# Minibinder mutations against a Ditrysia ferroxidase

The target was a ferroxidase from Ditrysia, the group containing most moths and butterflies. Its binding site lay mainly across β-strands and their neighboring loops, mixing hydrophobic, polar and charged side chains.

Target sequence: MLRNILRTSRWLARKQINILSPVLLRRYPCINSRTVHQHFSRQIATTPPTPEVSDVEPAVFEEICNETLESLCDYFEEIVDGAPNLKGADVTFSDGVLTVALGSTYGTYVINRQTPNKQIWLSSPVSGPKRYDLVLKDNGYWVYKHDGVTLHQLLQNEISKIVKNKVEFNKCSHSVV

Starting binder, a helical design of 76 residues: MSKLFKIFKKLKKKLKKLSKKYKNNPKKQKLLKKFEQIYDHYYSKMSKSGKDEAEEYLEFFKDLFYKLVKVLKKDQ

Predicted structure:
Amino acid sequence: MLRNILRTSRWLARKQINILSPVLLRRYPCINSRTVHQHFSRQIATTPPTPEVSDVEPAVFEEICNETLESLCDYFEEIVDGAPNLKGADVTFSDGVLTVALGSTYGTYVINRQTPNKQIWLSSPVSGPKRYDLVLKDNGYWVYKHDGVTLHQLLQNEISKIVKNKVEFNKCSHSVV
Amino acid sequence: MSKLFKIFKKLKKKLKKLSKKYKNNPKKQKLLKKFEQIYDHYYSKMSKSGKDEAEEYLEFFKDLFYKLVKVLKKDQ
């Protein structure tokens, strides 16, 4: 806990000057994603377009991503503690890699920060590998571009079937379910 | 598919070399054991996947392996 706070605070303080730099904002003109952008340009009043995903400052991405993974770690620990069929499950988070081992029956989730792509990468034992992009609406959340399903919605759908109990991933940071 | 398996197997050999290199370091051994479990998981999923999905598993594991190497080189 303290290690993440100190690292994030020091990095953000140093990057405040770079956040004001327009070069990083122009690095990736995400607005040109023709089908998705054209569909979303009329929806600025309802949802912001995805250009903020491609223009995210590295420090902002790192903070949101770490908060996402930390809150997922905390919630997965709560889930496995409350699930009798998951005795012996192992939840670990280190260096941007969240591992949720649910045993041989249910498999292992690996969810990790991918800084060069500004993505979260998920390896799901149910649905396979997926790459999530950051959407900077409100406090930010994570979307799989091929089906529009969010990271937390996918996890809620899959985990609810495994634990056979109520799970609410909307409680996690940067969650849209 | 045989090319992807060869690359995965090369990464397993590198993991074994790292485990030998840090044989007398309990903290790094604990981390290496976790990565061997992650390797086994990814290898199992890749072997049951089609080519496109298997390539994604390999890419995902390569990224994790790079992060492991960076962590192992710190503090020593």

All structures and outcomes here were computational predictions, not measurements. Every mutation was in the binder, and each mutant was built on and compared with the best design so far, called the incumbent.

## Mutant 1: Lys51 to Tyr, Glu56 to Asp

This pair was predicted to strengthen binding greatly and became the incumbent. On helix 3, Glu56 had rested against the target's Pro129. The shorter Asp kept that contact and added a salt bridge to the target's Arg131, plausibly because its carboxylate was better placed. The binder's Lys67 also gained a hydrogen bond to the target's Asn112. Position 51 made no stable contact either way, though neither mutation was tested alone.

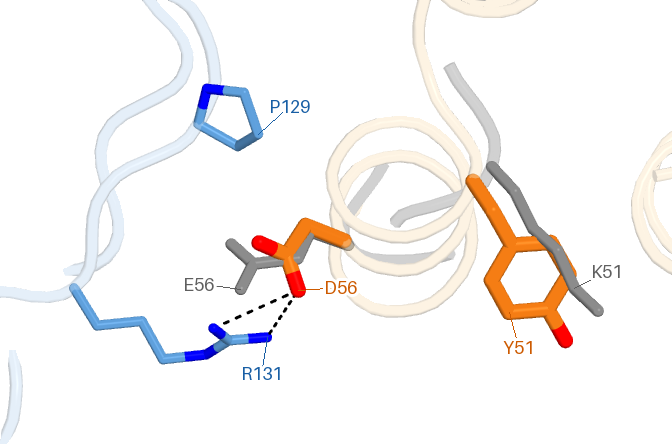
Glu56 to Asp and Lys51 to Tyr with target Pro129 and Arg131, showing old side chains in gray, new ones in orange and target residues in blue. The close-ups each come from a single predicted structure, whose polar contacts are dashed; only those that persist from model to model count as bonds in the text.

## Mutant 2: Glu53 to Tyr

Computed binding went down sharply, and the mutation was dropped. Glu53, on helix 3, had lain against the target's Pro129. Aromatic rings often stack well on proline, but this mutant could not be placed reliably on the target. Extra bulk or the lost negative charge may have been responsible.

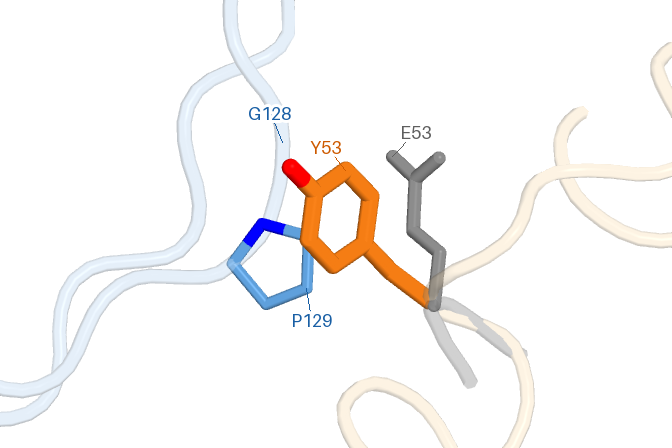
Glu53 to Tyr, overlaid on the incumbent's pose, with target Gly128 and Pro129.

## Mutant 3: Asp56 to Ile, Asp63 to His, Leu64 to Tyr

The mutant came out far behind in the prediction and was discarded. Asp56 had paired with the target's Arg131, Asp63 had hydrogen-bonded to its Asn112, and Leu64 had nestled against its Val97, Val110 and Asn112. No dependable binding arrangement emerged. Ile cannot form a salt bridge, and the two rings may have crowded the interface, but these effects could not be separated.

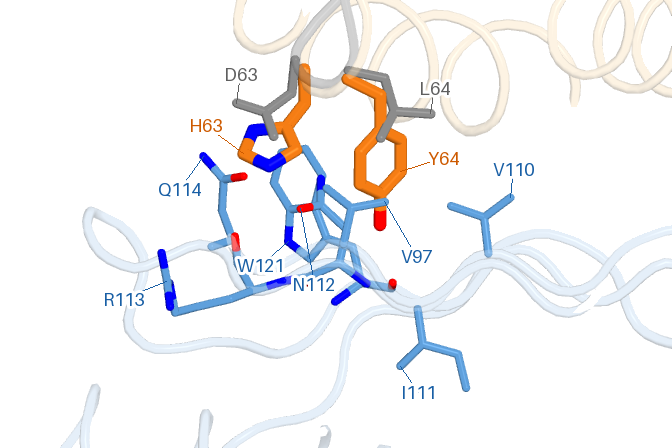
Leu64 to Tyr and Asp63 to His, overlaid on the incumbent's pose, with target residues including Val97, Val110, Asn112 and Gln114.

## Mutant 4: Asp63 to Ser, Val71 to Ser, Lys74 to Arg

Predicted to bind better, this mutant became the incumbent. Where Asp63 had bonded only to the target's Asn112, Ser63 hydrogen-bonded to both Asn112 and Gln114 and touched Trp121. A small, neutral hydroxyl may have fitted more easily among these side chains.

Further along helix 3, Arg74 formed a salt bridge with the target's Asp95 that Lys had not, while position 71 still only grazed Asp95. The binder's Lys67 gained contacts with the target's Val97 and Asp95 backbone, and Phe60 reached its Lys130. The credit belonged to the set as a whole.

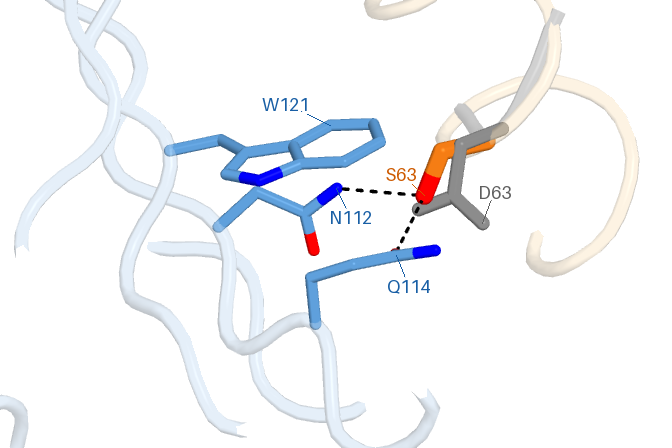
Asp63 to Ser with target Asn112, Gln114 and Trp121.

## Mutant 5: Lys34 to Arg, Phe60 to Tyr, Leu64 to Tyr

These mutations were predicted to weaken binding severely and were not kept. Lys34, on helix 2, had formed a salt bridge with the target's Asp90. Phe60 had sat among the target's Trp121, Leu122 and Pro129 to Arg131, and Leu64 against its two valines. The mutant's placement was uncertain. Tyr60 and Tyr64 may have forced hydroxyls and extra bulk into closely fitted positions.

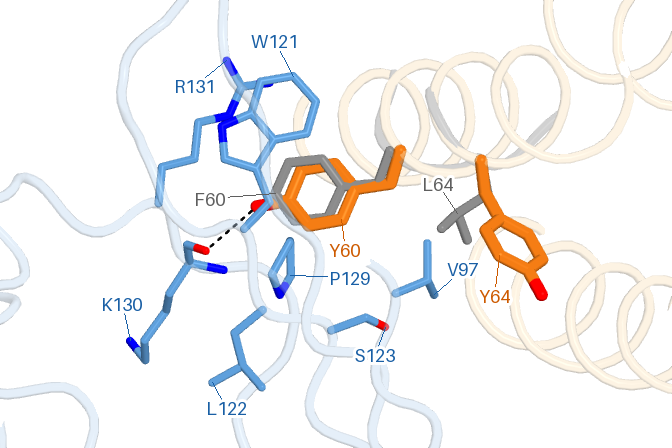
Phe60 to Tyr and Leu64 to Tyr with target residues including Val97, Trp121, Leu122 and Pro129.

## Mutant 6: His41 to Glu

Computed binding went up, making this the incumbent. On helix 2, His41 had by now only brushed the target's Thr108 and Pro125. Glu41 hydrogen-bonded to both the backbone and side chain of Thr108, suggesting that a flexible carboxylate suited these donors better than a ring did. The binder shifted, bringing Ile38 onto the target's Val110 while losing the links from Lys34 to target Asp90 and from Phe60 to target Lys130.

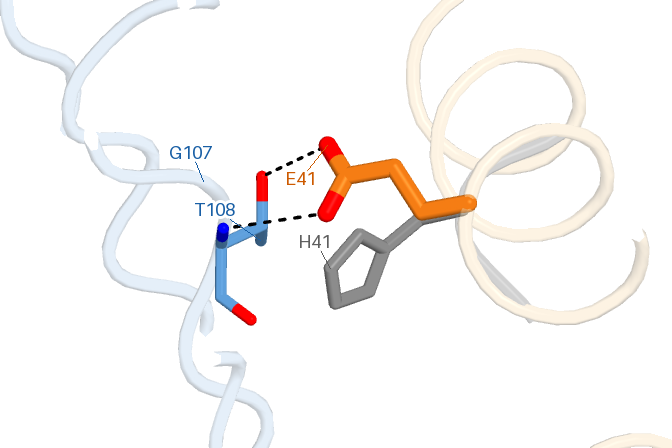
His41 to Glu, with the old binder overlaid on the new pose, beside target Gly107 and Thr108.

## Mutant 7: Phe60 to Gln, Arg74 to Tyr, Gln76 to Asn

The combination was predicted to bind much worse and was set aside. Gln60 still met the target's Trp121 and Pro129 and hydrogen-bonded to its Leu122 backbone, but lost Phe's close fit against Leu122 and Arg131. That bond probably could not replace a large hydrophobic surface. Tyr74 also gave up the salt bridge to the target's Asp95, and the binder moved. Position 76 had no lasting contact in either form.

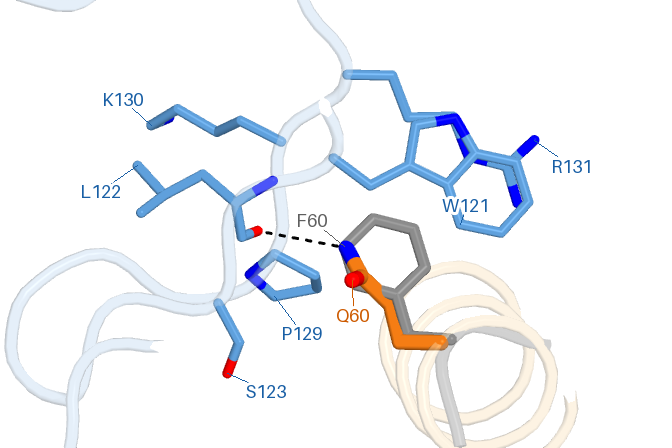
Phe60 to Gln with target residues including Trp121, Leu122, Pro129 and Arg131.

## Mutant 8: Tyr42 to Gln, Glu53 to Phe, Glu59 to Trp

Computed binding fell steeply, so the incumbent stayed. Gln42, on helix 2, kept Tyr's hydrogen bond to the target's Ser123 and added one to its Thr108 backbone, but lost the ring's contact with Ser123. Phe53 still met the target's Pro129. Trp59 touched the target's Trp121, as Glu had, but could not pair with its Arg131. The binder shifted, pulling Phe60 off Pro129 and Arg131, so the cost may have extended beyond the mutated positions.

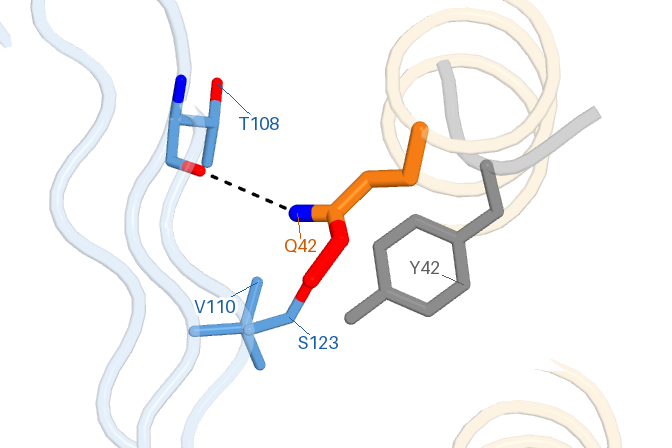
Tyr42 to Gln, with the old binder overlaid on the new pose, beside target Thr108, Val110 and Ser123.

## Mutant 9: Tyr42 to Val, Lys73 to Asp

This pair finished far behind in the prediction and was dropped. Short and lacking a hydroxyl, Val42 kept neither of Tyr's interactions with the target's Ser123. The binder's Phe60 again left the target's Pro129 and Arg131, moving toward Val110 and Ser123. Position 73 made no stable contact before or after, so losing Tyr42 was the likelier cause. Its ring may have helped hold the binder in register.

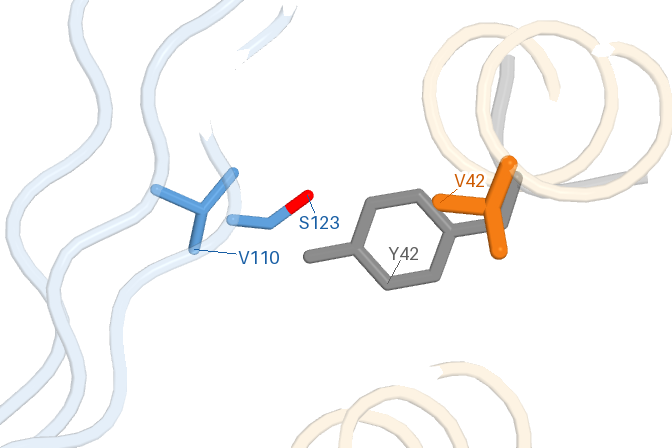
Tyr42 to Val with target Val110 and Ser123.

## Mutant 10: Lys16 to Asp, Leu68 to Phe, Lys70 to Ala

Predicted binding was essentially unchanged, and the incumbent remained. None of these positions, on helices 1 and 3, held a consistent target contact before or after. A shift traded peripheral interactions, apparently evenly: the binder's Ser71 gained a hydrogen bond to the target's Asp95, for example, while Ile38 left the target's Val110.

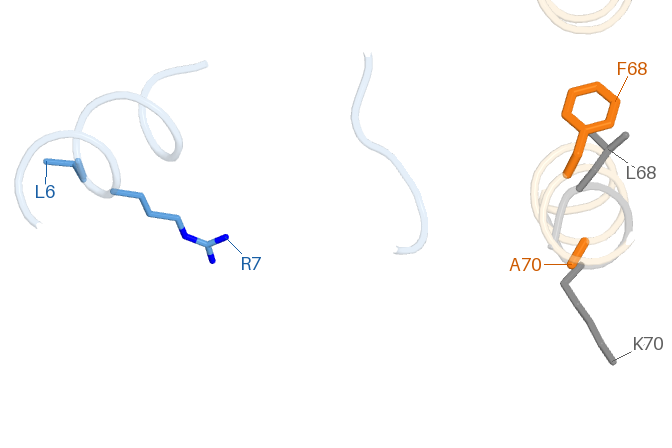
Lys70 to Ala and Leu68 to Phe with target Leu6 and Arg7.

## Mutant 11: Lys70 to Ile, Arg74 to Glu, Gln76 to Glu

The mutant came out about level in the prediction and was not adopted. Glu74 replaced the salt bridge to the target's Asp95 with a close pairing of negative charges, and the binder shifted. Positions 70 and 76 still had no stable partner. The contacts did not explain this tolerance, although charge pairs at an interface's edge often contribute little.

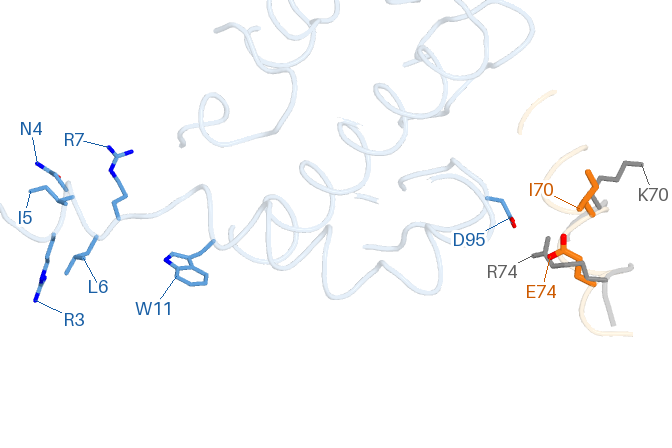
Arg74 to Glu and Lys70 to Ile with target Asp95 and N-terminal residues including Arg3 and Arg7.

## Mutant 12: Gln76 to Asn

Computed binding held steady, and the mutation was not carried forward. Neither amide at the binder's C-terminus engaged the target consistently. This suggested that mutant 7 had suffered from its other mutations.

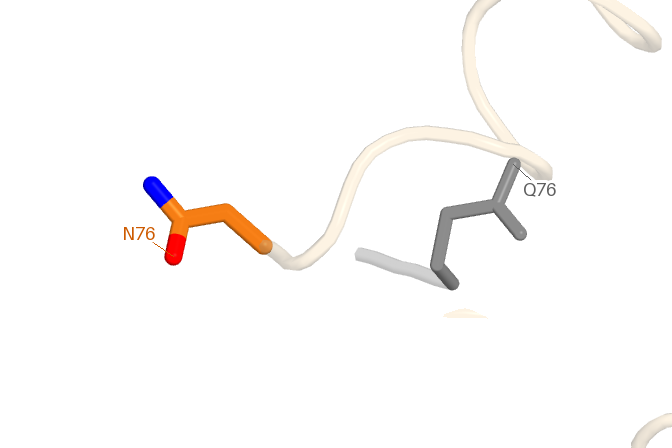
Gln76 to Asn, with the old binder overlaid on the new pose and no target residue near enough to draw.

## Mutant 13: Glu41 to His, Leu64 to Met, Asp75 to Glu

A large weakening of binding was predicted, and the incumbent stood. Restoring His41 removed both hydrogen bonds to the target's Thr108, reversing mutant 6. Met64 still reached the target's Val97 and Val110 but missed Asn112, perhaps fitting less snugly than branched Leu. The binder shifted and Lys45 lost its close fit against the target's Pro125. Position 75, in the tail, had no stable contact either way.

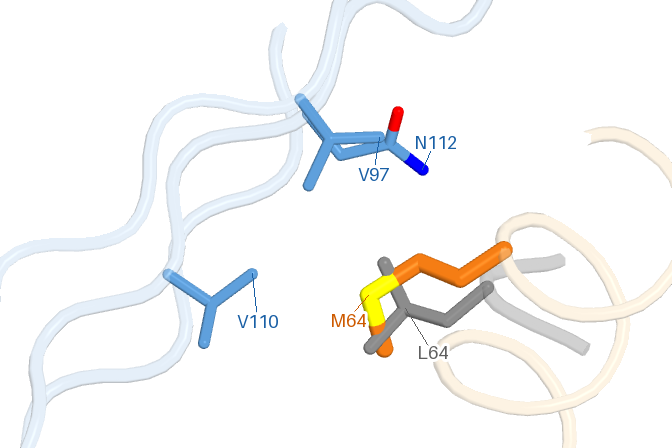
Leu64 to Met with target Val97, Val110 and Asn112.

## Mutant 14: Tyr66 to Glu, Arg74 to Gly

There was no appreciable change in predicted binding, so neither mutation was kept. Position 66, on helix 3, had no regular target partner in either form. Gly74 removed the salt bridge to the target's Asp95, while the binder's Glu41 gained further contact with the target's Thr108. As in mutant 11, the bridge appeared dispensable.

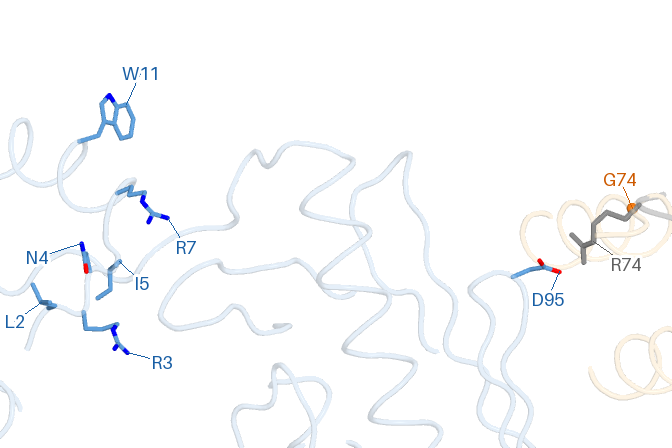
Arg74 to Gly with target Asp95 and N-terminal residues including Arg3 and Arg7.

## Mutant 15: Asp75 to Asn, Gln76 to Glu

This mutant was predicted to bind about as well as the incumbent and did not replace it. It moved a negative charge one place along the binder's tail, where neither old nor new residues made lasting target contacts.

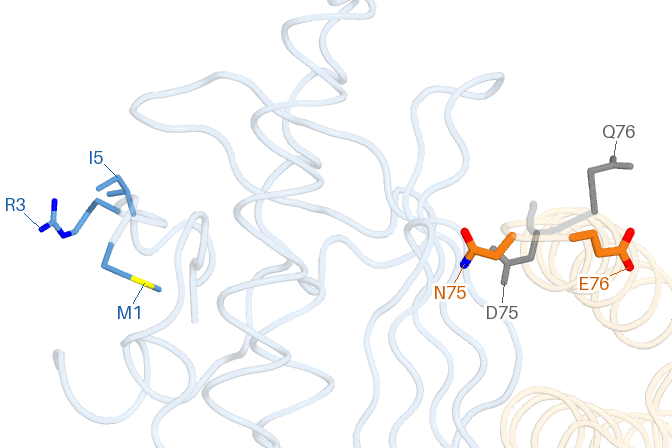
Asp75 to Asn and Gln76 to Glu with target Met1, Arg3 and Ile5.

## Mutant 16: Glu59 to Phe, Leu64 to Phe, Ser71 to Gly

Computed binding went down, and the set was discarded. Phe59 only skimmed the target's Trp121 and Arg131, giving up Glu's close contact and salt bridge. Phe64 kept the target's Val97 and Val110 but lost Asn112. Position 71 still grazed the target's Asp95, though Gly may have loosened the helix, and the binder's Lys67 lost its bond to the Asp95 backbone. Any of these could have contributed.

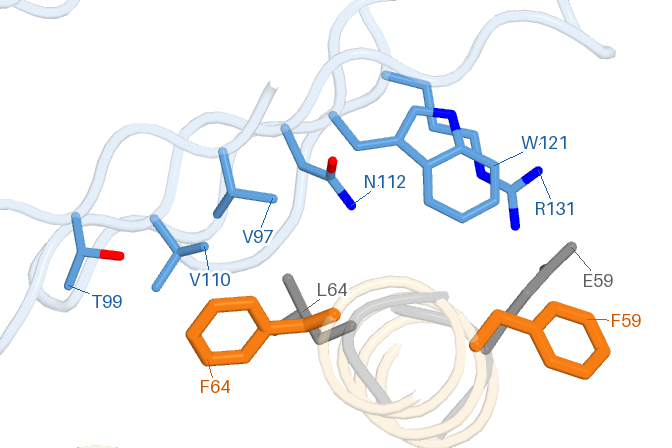
Leu64 to Phe and Glu59 to Phe with target residues including Val97, Val110, Asn112, Trp121 and Arg131.

## The resulting design

Mutant 6 was the best design overall, predicted to bind far better than the start and with a confidently modelled interface. It carried His41 to Glu, Lys51 to Tyr, Glu56 to Asp, Asp63 to Ser, Val71 to Ser and Lys74 to Arg.

Final sequence: MSKLFKIFKKLKKKLKKLSKKYKNNPKKQKLLKKFEQIYDEYYSKMSKSGYDEAEDYLEFFKSLFYKLVKSLKRDQ

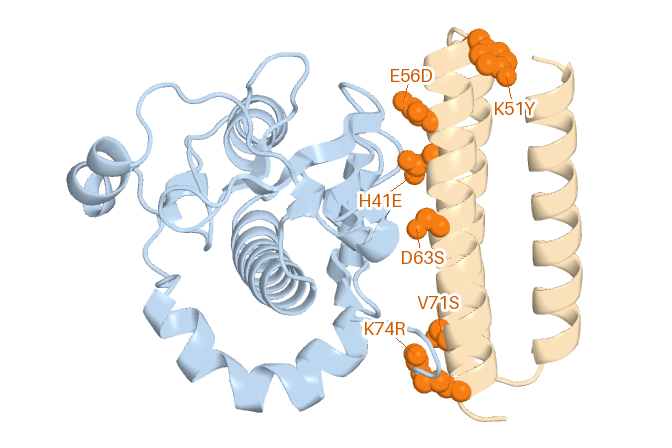
The final complex, with the target in pale blue, the binder in pale orange and side chains that differ from the start as orange spheres.

## What this target wants from a binder

The predictions favored a hydrophobic center on helix 3: Phe60 against the target's Trp121, Leu122, Pro129 and Arg131, and Leu64 against its Val97, Val110 and Asn112. Around it, they favored acidic Asp56 and Glu59 for the target's Arg131, Glu53 beside its Pro129, and a small polar Ser63 for its Asn112 and Gln114. The binder's Lys67 added hydrogen bonds nearby.

On helix 2, they favored Glu41 as an acceptor for the target's Thr108 and Tyr42 as a ring and hydroxyl against its Ser123. Only the preferences at positions 41 and 53 were isolated by single mutations; the rest were inferred from combinations.

The predictions argued against aromatics at 53, 59 or 64, a more polar residue at 60, a smaller one at 42, and losing the acids facing the target's Arg131. Changes at binder positions 16, 66, 68, 70 and 74 to 76 could be made with little effect on computed binding, even when they removed the salt bridge to the target's Asp95.